# Substitutions in a minibinder against a DUF4280 protein

A lone aspartate sits among several lysines at the binding site of this target, a DUF4280 domain-containing protein from Bacteroidota. A 68-residue minibinder faces the site with two helices. Every structure and binding outcome here is computed, and none is measured.

Target sequence: MPHKLTEKAILLCDKGAKPSQLKVTSQTFSKAENKLIATEQDKQPEINIPSFGVCAVTKSKCSPAIIKWEKTTEKDTINNYKILTEDSTCKCTMGGKISVQNKGHSEKHEIV

Starting binder: SNMSPAERAAARARLTPRVRAELEKLLPVKFKMFKESNPGKSDAEVQKILDKLFRKYVTGQIELEIDQ

Structure prediction before any mutation:
Amino acid sequence: MPHKLTEKAILLCDKGAKPSQLKVTSQTFSKAENKLIATEQDKQPEINIPSFGVCAVTKSKCSPAIIKWEKTTEKDTINNYKILTEDSTCKCTMGGKISVQNKGHSEKHEIV
Amino acid sequence: SNMSPAERAAARARLTPRVRAELEKLLPVKFKMFKESNPGKSDAEVQKILDKLFRKYVTGQIELEIDQ
Repeated sequence: MPHKLTEKAILLCDKGAKPSQLKVTSQTFSKAENKLIATEQDKQPEINIPSFGVCAVTKSKCSPAIIKWEKTTEKDTINNYKILTEDSTCKCTMGGKISVQNKGHSEKHEIV
Repeated sequence: SNMSPAERAAARARLTPRVRAELEKLLPVKFKMFKESNPGKSDAEVQKILDKLFRKYVTGQIELEIDQ
């Protein structure tokens, strides 16, 4: 079962040079590990999804205009918006596939 | 931009080691992403695509950082 995404989740685009860090603006109250839970409305370029550096398609700085988040929750919502998970993906209008590399909240403590 | 050709060359030389090293760290995860997006391609085919793109990423990212 995939876990919810929070702000500071690490995203990577297959067409982008560098990862970027998710920012949440769609809601300000629901949190996991004191970080805001991300929803399908957290999709605005440069606001929610910072640049992935240079884009292999445009050969210039990415401004990731996405269509919509896919593989969100089926039923669970915040403010009637579906919640993003570790399995959530989206595509930008240039054809890049954006996926989650880190869910944004740490449950890990060193197992050492 | 306002930078002379010599100044740009010096900036490029300064940035190249760091930018290349950073992008090299992402190659394993990029390979996984490309495999998932291209399920009918062999590992060798995916690696060829990634190798070609890597050179473009390095060059493009350096120029982007020079311009910032």

Each design modifies the reference, the best binder so far, and is compared with it. The starting binder is the first reference.

## 1. K30E/M33I

What does K30E/M33I do in helix 1?

Prediction: The design comes out behind, with no reliable placement on the target. In the reference, binder Lys30 hydrogen-bonds to the backbone of target Cys13, Asp14 and Gly16, while binder Met33 rests against Leu12, Cys13 and Asp14. Glutamate cannot donate such bonds, though either substitution could be responsible.

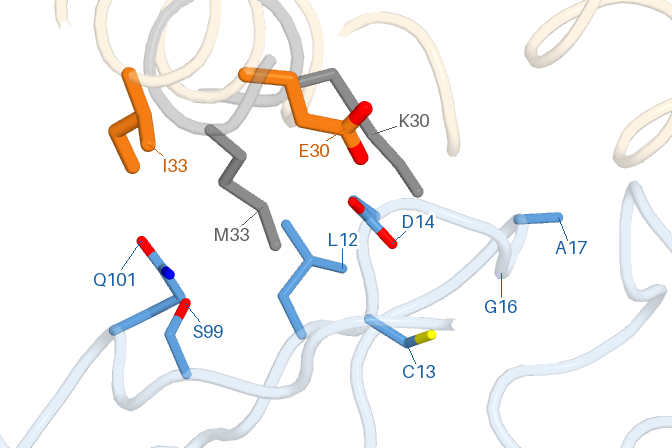
K30E/M33I overlaid on the reference pose near target Leu12, Cys13, Asp14 and Gly16, with old side chains gray, new ones orange and target residues blue. Each close-up shows one of several predicted models, with close polar atoms joined by dashes; the text follows the consensus of the predictions, so the two can differ.

## 2. S37K/Y57M

How does S37K/Y57M, one substitution in each helix, fare?

Prediction: Much tighter binding is expected, and this becomes the reference. Binder Ser37 only grazes target Asp14, whereas Lys37 forms a salt bridge with it, hydrogen-bonds to the Gly95 backbone and touches Lys97, despite the like charge of nearby Lys15.

Binder Met57 gives up the tyrosine's hydrogen bonds to the backbone of target Asp14 and Lys15 but still covers Gly16, Ala17 and Ala56. A flexible, nonpolar chain may fit these small residues better, though this pair alone cannot divide the credit.

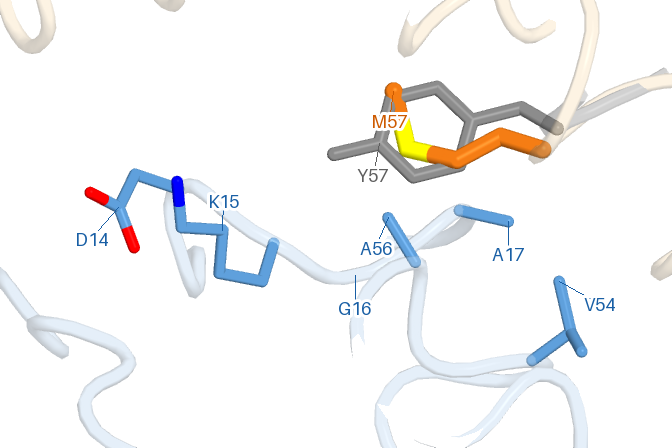
Y57M beside target Lys15, Gly16, Ala17 and Ala56.

## 3. E22S/E65D

What follows when E22S/E65D shortens two glutamates?

Prediction: The design comes out about level, so the reference stays. Binder Ser22 loses a marginal contact with target Lys18, and Asp65 lacks the salt bridge that Glu65 makes with that lysine. This charge pairing appears to contribute little.

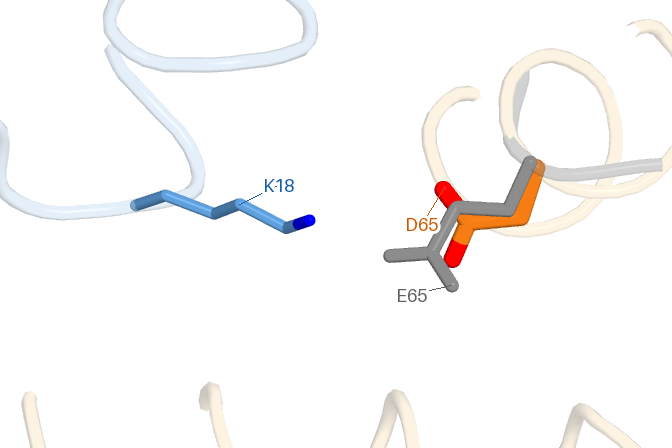
E65D beside target Lys18.

## 4. M57Q

What happens when M57Q puts a polar side chain of similar length in helix 2?

Prediction: The design falls far behind. Binder Gln57 hydrogen-bonds to the backbone of target Lys15, Gly16 and Val54, but binder Lys30 loses its bonds to Cys13 and Asp14. The new bonds probably do not repay that loss and the cost of stripping water from an amide.

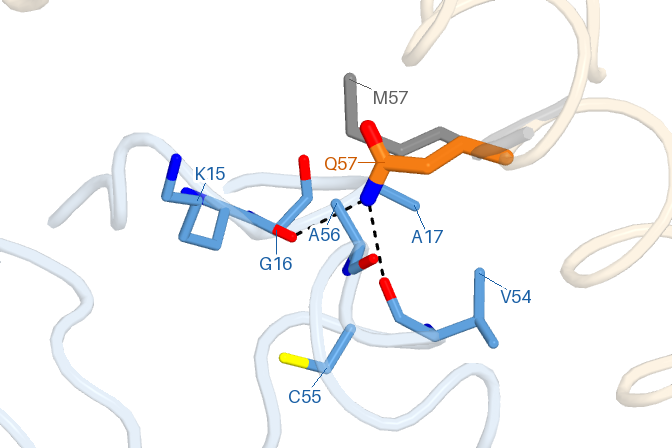
M57Q among target Lys15, Gly16, Ala17, Val54 and Ala56.

## 5. L23S/Q61T

How do the smaller side chains of L23S/Q61T compare?

Prediction: Binding is expected to be far weaker, and no dependable pose emerges. In the reference, binder Leu23 and Gln61 both touch target Ala17, and Gln61 also lies against Lys18 and hydrogen-bonds to the Val54 backbone. The replacements may be too short, but their effects cannot be separated.

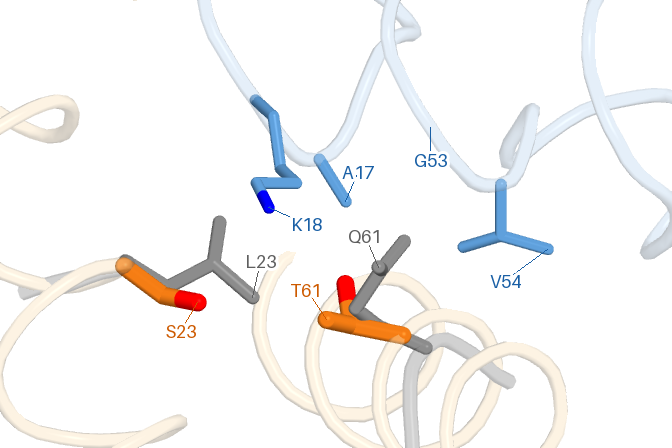
L23S/Q61T overlaid on the reference pose near target Ala17, Lys18 and Val54.

## 6. L23F/L64F

What if L23F/L64F turns two leucines into aromatic residues?

Prediction: The pair is predicted to destabilize the complex greatly, leaving its arrangement uncertain. In the reference, binder Leu23 meets target Ala17, and binder Leu64 lies on Gly53, Val54 and Lys61. One or both rings may be too bulky for these spots.

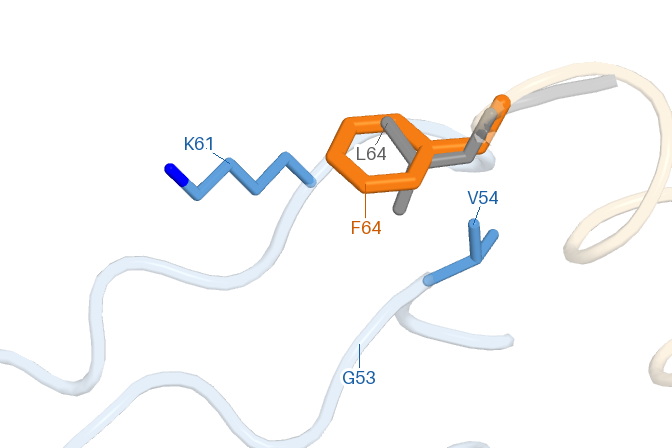
L64F beside target Gly53, Val54 and Lys61.

## 7. L26P

What is the effect of L26P within helix 1?

Prediction: Weaker binding is expected. Binder Pro26 keeps the leucine's contacts with target Leu12 and Pro19, yet binder Lys30, a turn away, loses its bonds to the Cys13 and Asp14 backbone. Proline lacks the amide hydrogen that a helix relies on, so a local distortion is plausible.

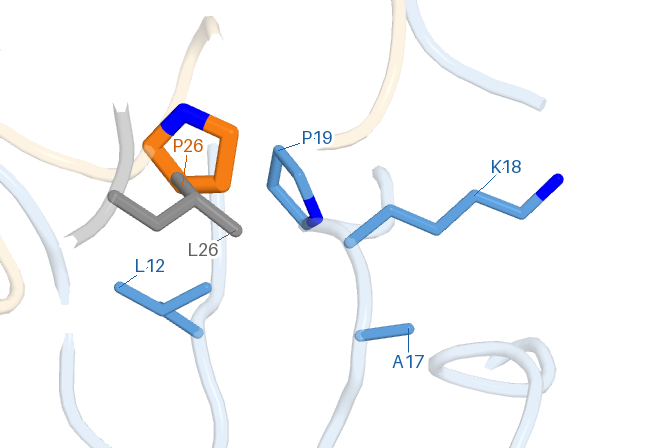
L26P near target Leu12 and Pro19.

## 8. M33R

How does the complex respond to a positive charge from M33R?

Prediction: This design comes out far behind. Binder Arg33 hydrogen-bonds to target Ser99 and the Val100 backbone, abandoning the methionine's packing against Leu12, Cys13 and Asp14. Binder Phe34 also loses touch with Asp14. The polar contacts seem a poor exchange for nonpolar cover.

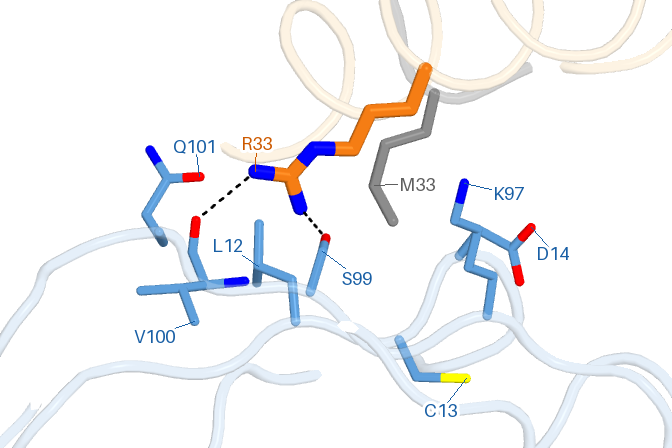
M33R near target Leu12, Asp14, Ser99 and Val100.

## 9. Q61E/Q68M

What comes of replacing two glutamines in Q61E/Q68M?

Prediction: Much weaker binding is expected, with no trustworthy pose. Binder Glu61 keeps glutamine's shape but cannot donate a hydrogen bond to the backbone of target Val54. That is the likelier cause, since the binder's terminal Gln68 only brushes target Lys61, but neither substitution is tested alone.

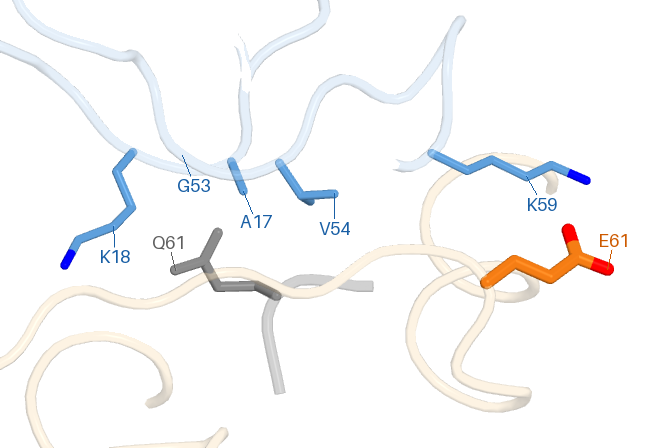
Q61E overlaid on the reference pose near target Ala17, Lys18 and Val54.

## 10. Q61L

Where does the nonpolar substitution Q61L leave the binder?

Prediction: It lands far behind and cannot be placed with confidence. Leucine could in principle still pack against target Ala17 and Lys18, but its side chain cannot bond to the Val54 backbone. This points to a need for the amide of binder Gln61.

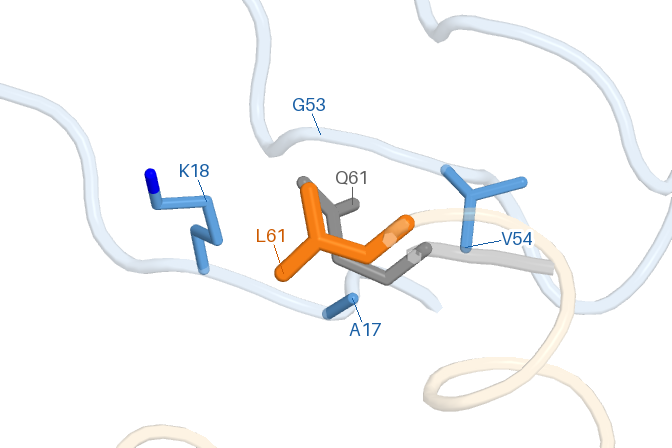
Q61L overlaid on the reference pose beside target Ala17, Lys18, Gly53 and Val54.

## 11. K56T

What does K56T change in helix 2?

Prediction: The design comes out ahead and becomes the reference. Binder Lys56 has no lasting contact with the target, whereas Thr56 nestles against target Ala56 and Lys59. The added packing may help, as may removing a positive charge near a lysine-rich surface.

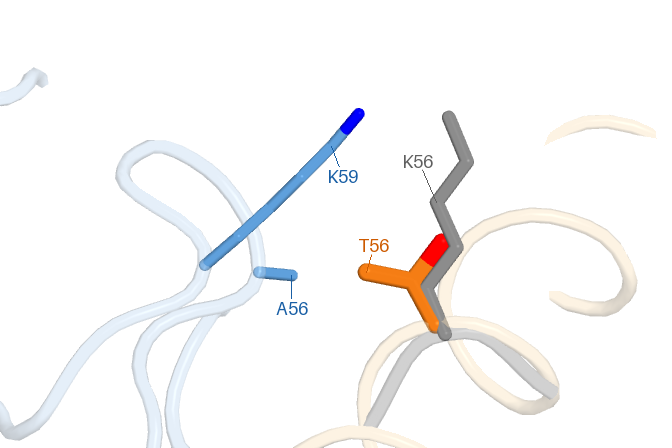
K56T beside target Ala56 and Lys59.

## 12. K30Q

How does K30Q, from a charged to a neutral hydrogen-bond donor, turn out?

Prediction: It is predicted to destabilize the complex severely, and the pose becomes unreliable. The ammonium group of binder Lys30 probably suits the backbone carbonyls of target Cys13, Asp14 and Gly16 in a way that a shorter, uncharged amide cannot match.

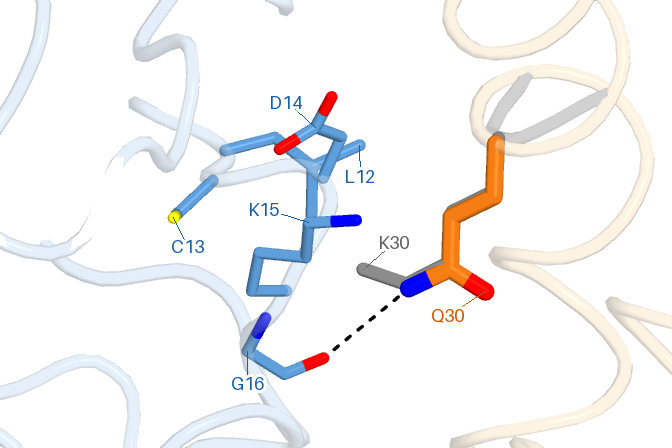
K30Q near target Cys13, Asp14 and Gly16.

## 13. L23I/K30F

What results from L23I/K30F, both in helix 1?

Prediction: The design trails far behind, without a settled pose. A phenyl ring offers none of the hydrogen bonds that binder Lys30 gives the target backbone. Given design 12, that loss could suffice, although binder Ile23 may also fit differently against target Ala17.

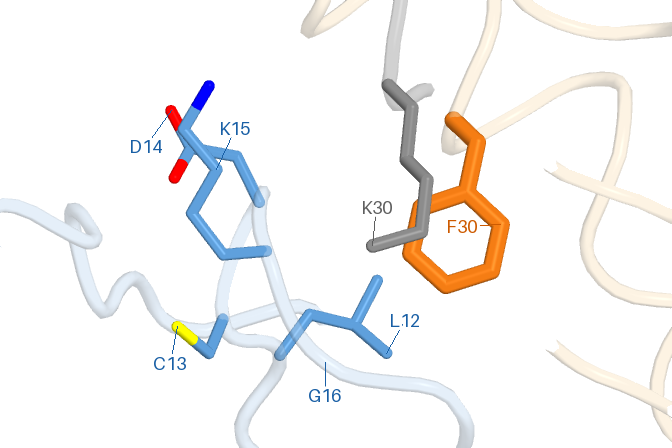
K30F near target Cys13, Asp14, Lys15 and Gly16.

## 14. M57A

What happens when M57A trims the side chain to a methyl group?

Prediction: The binder is expected to bind far more weakly. Its Ala57 merely skims target Ala17 and Val54, while methionine covers Gly16, Ala17 and Ala56. Being nonpolar is apparently insufficient without the length to reach this patch.

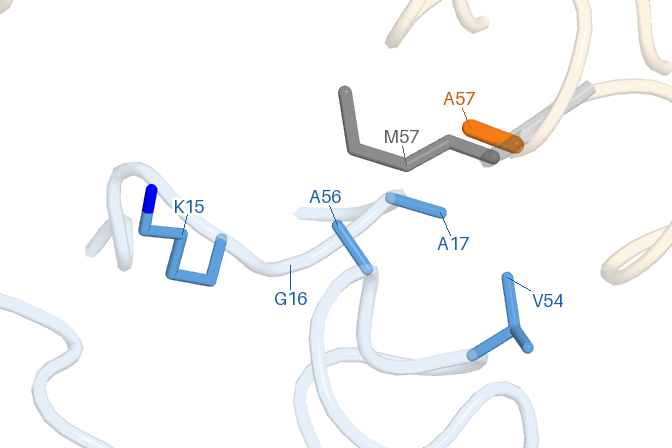
M57A near target Gly16, Ala17, Val54 and Ala56.

## 15. M33H

How does the imidazole ring of M33H compare with methionine?

Prediction: Histidine comes out behind. Binder His33 makes only glancing contact with target Leu12 and Ser99, in place of packing against Leu12 and Asp14. A rigid, polar ring seems less able to follow this surface.

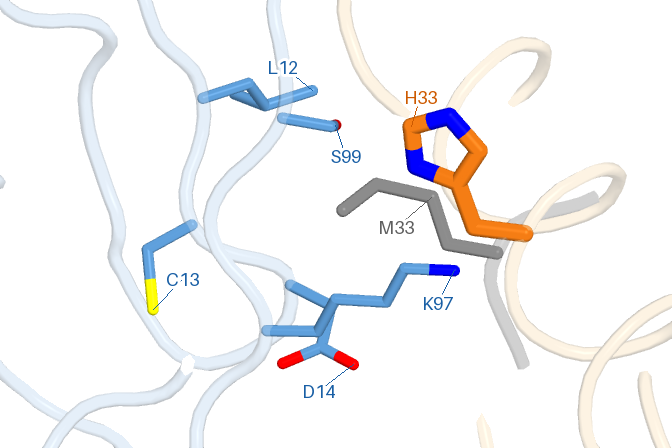
M33H near target Leu12, Asp14 and Ser99.

## 16. F34Q

What does F34Q do by exchanging a ring for an amide in helix 1?

Prediction: It is predicted to stabilize the complex, and the design becomes the reference. Binder Phe34 simply leans on target Asp14, whereas Gln34 hydrogen-bonds to it, and binder Lys37 now packs against it too. A carboxylate likely prefers this polar neighbor.

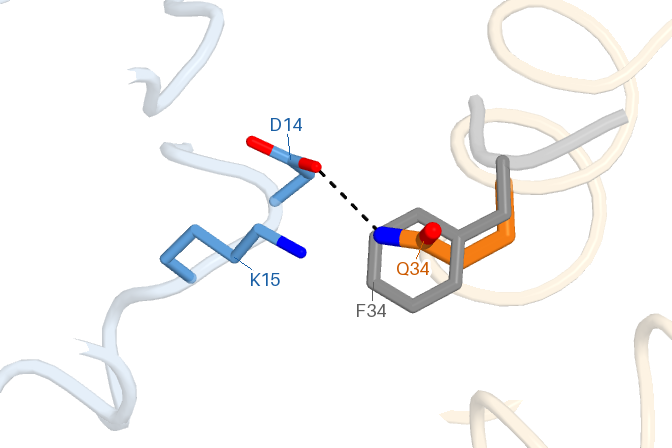
F34Q beside target Asp14 and Lys15.

## 17. K37G

What if K37G removes a side chain altogether?

Prediction: Expected binding is about unchanged, and the reference keeps Lys37. Binder Gly37 loses the salt bridge to target Asp14 and the bond to the Gly95 backbone, perhaps offset by relief from repulsion by target Lys15. This hints that Y57M drives the gain in design 2, although binder Gln34 may now be compensating.

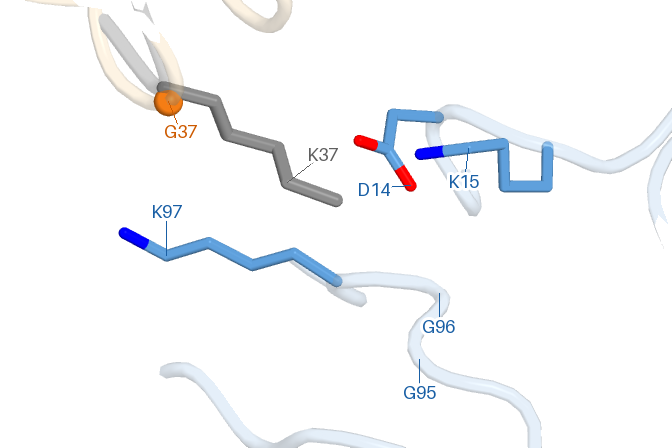
K37G near target Asp14, Lys15, Gly95 and Lys97.

## 18. V46I

How does the extra carbon of V46I affect the complex?

Prediction: The two designs are roughly even, and the reference stays. Neither valine nor isoleucine at this position in binder helix 2 makes sustained contact with the target, which probably explains the tie.

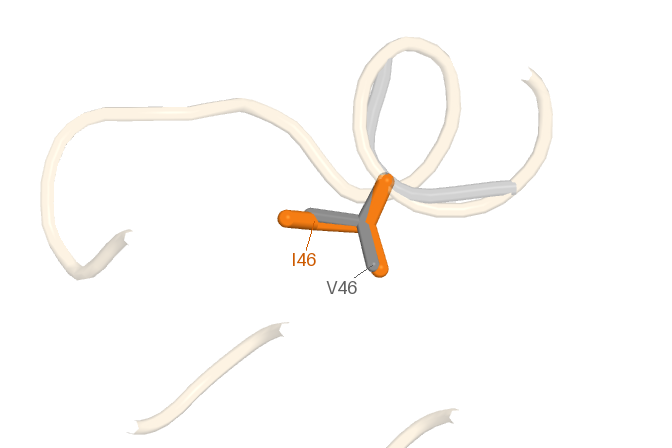
V46I, with no target residue near enough to draw.

## What the target wants from a binder

The best binder overall is design 16, which carries F34Q/S37K/K56T/Y57M and is predicted to bind far more tightly than the start, with a confidently modelled interface.

Final binder: SNMSPAERAAARARLTPRVRAELEKLLPVKFKMQKEKNPGKSDAEVQKILDKLFRTMVTGQIELEIDQ

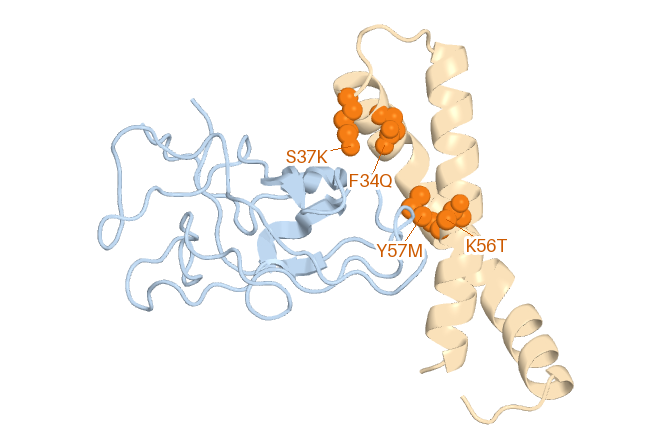
The final complex, with the target pale blue, the binder pale orange and side chains that differ from the start as orange spheres.

The predictions favor a binder that donates hydrogen bonds to the target's backbone, from Lys30 to target Cys13, Asp14 and Gly16, and from Gln61 to target Val54. They also favor long, flexible, nonpolar side chains, with binder Met33 over target Leu12, Cys13 and Asp14, and binder Met57 over Gly16, Ala17 and Ala56. Around this core, they prefer binder Gln34 as a polar partner for target Asp14, and the compact binder Thr56 against target Ala56 and Lys59.

The same predictions argue against replacing binder Lys30 or Gln61, putting polar groups at 33 or 57, shortening 57, or placing proline at 26. Binder Leu23 and Leu64 seem worth keeping, though they are changed only in pairs of substitutions. The salt bridges from binder Lys37 and Glu65 can each be lost with little predicted effect.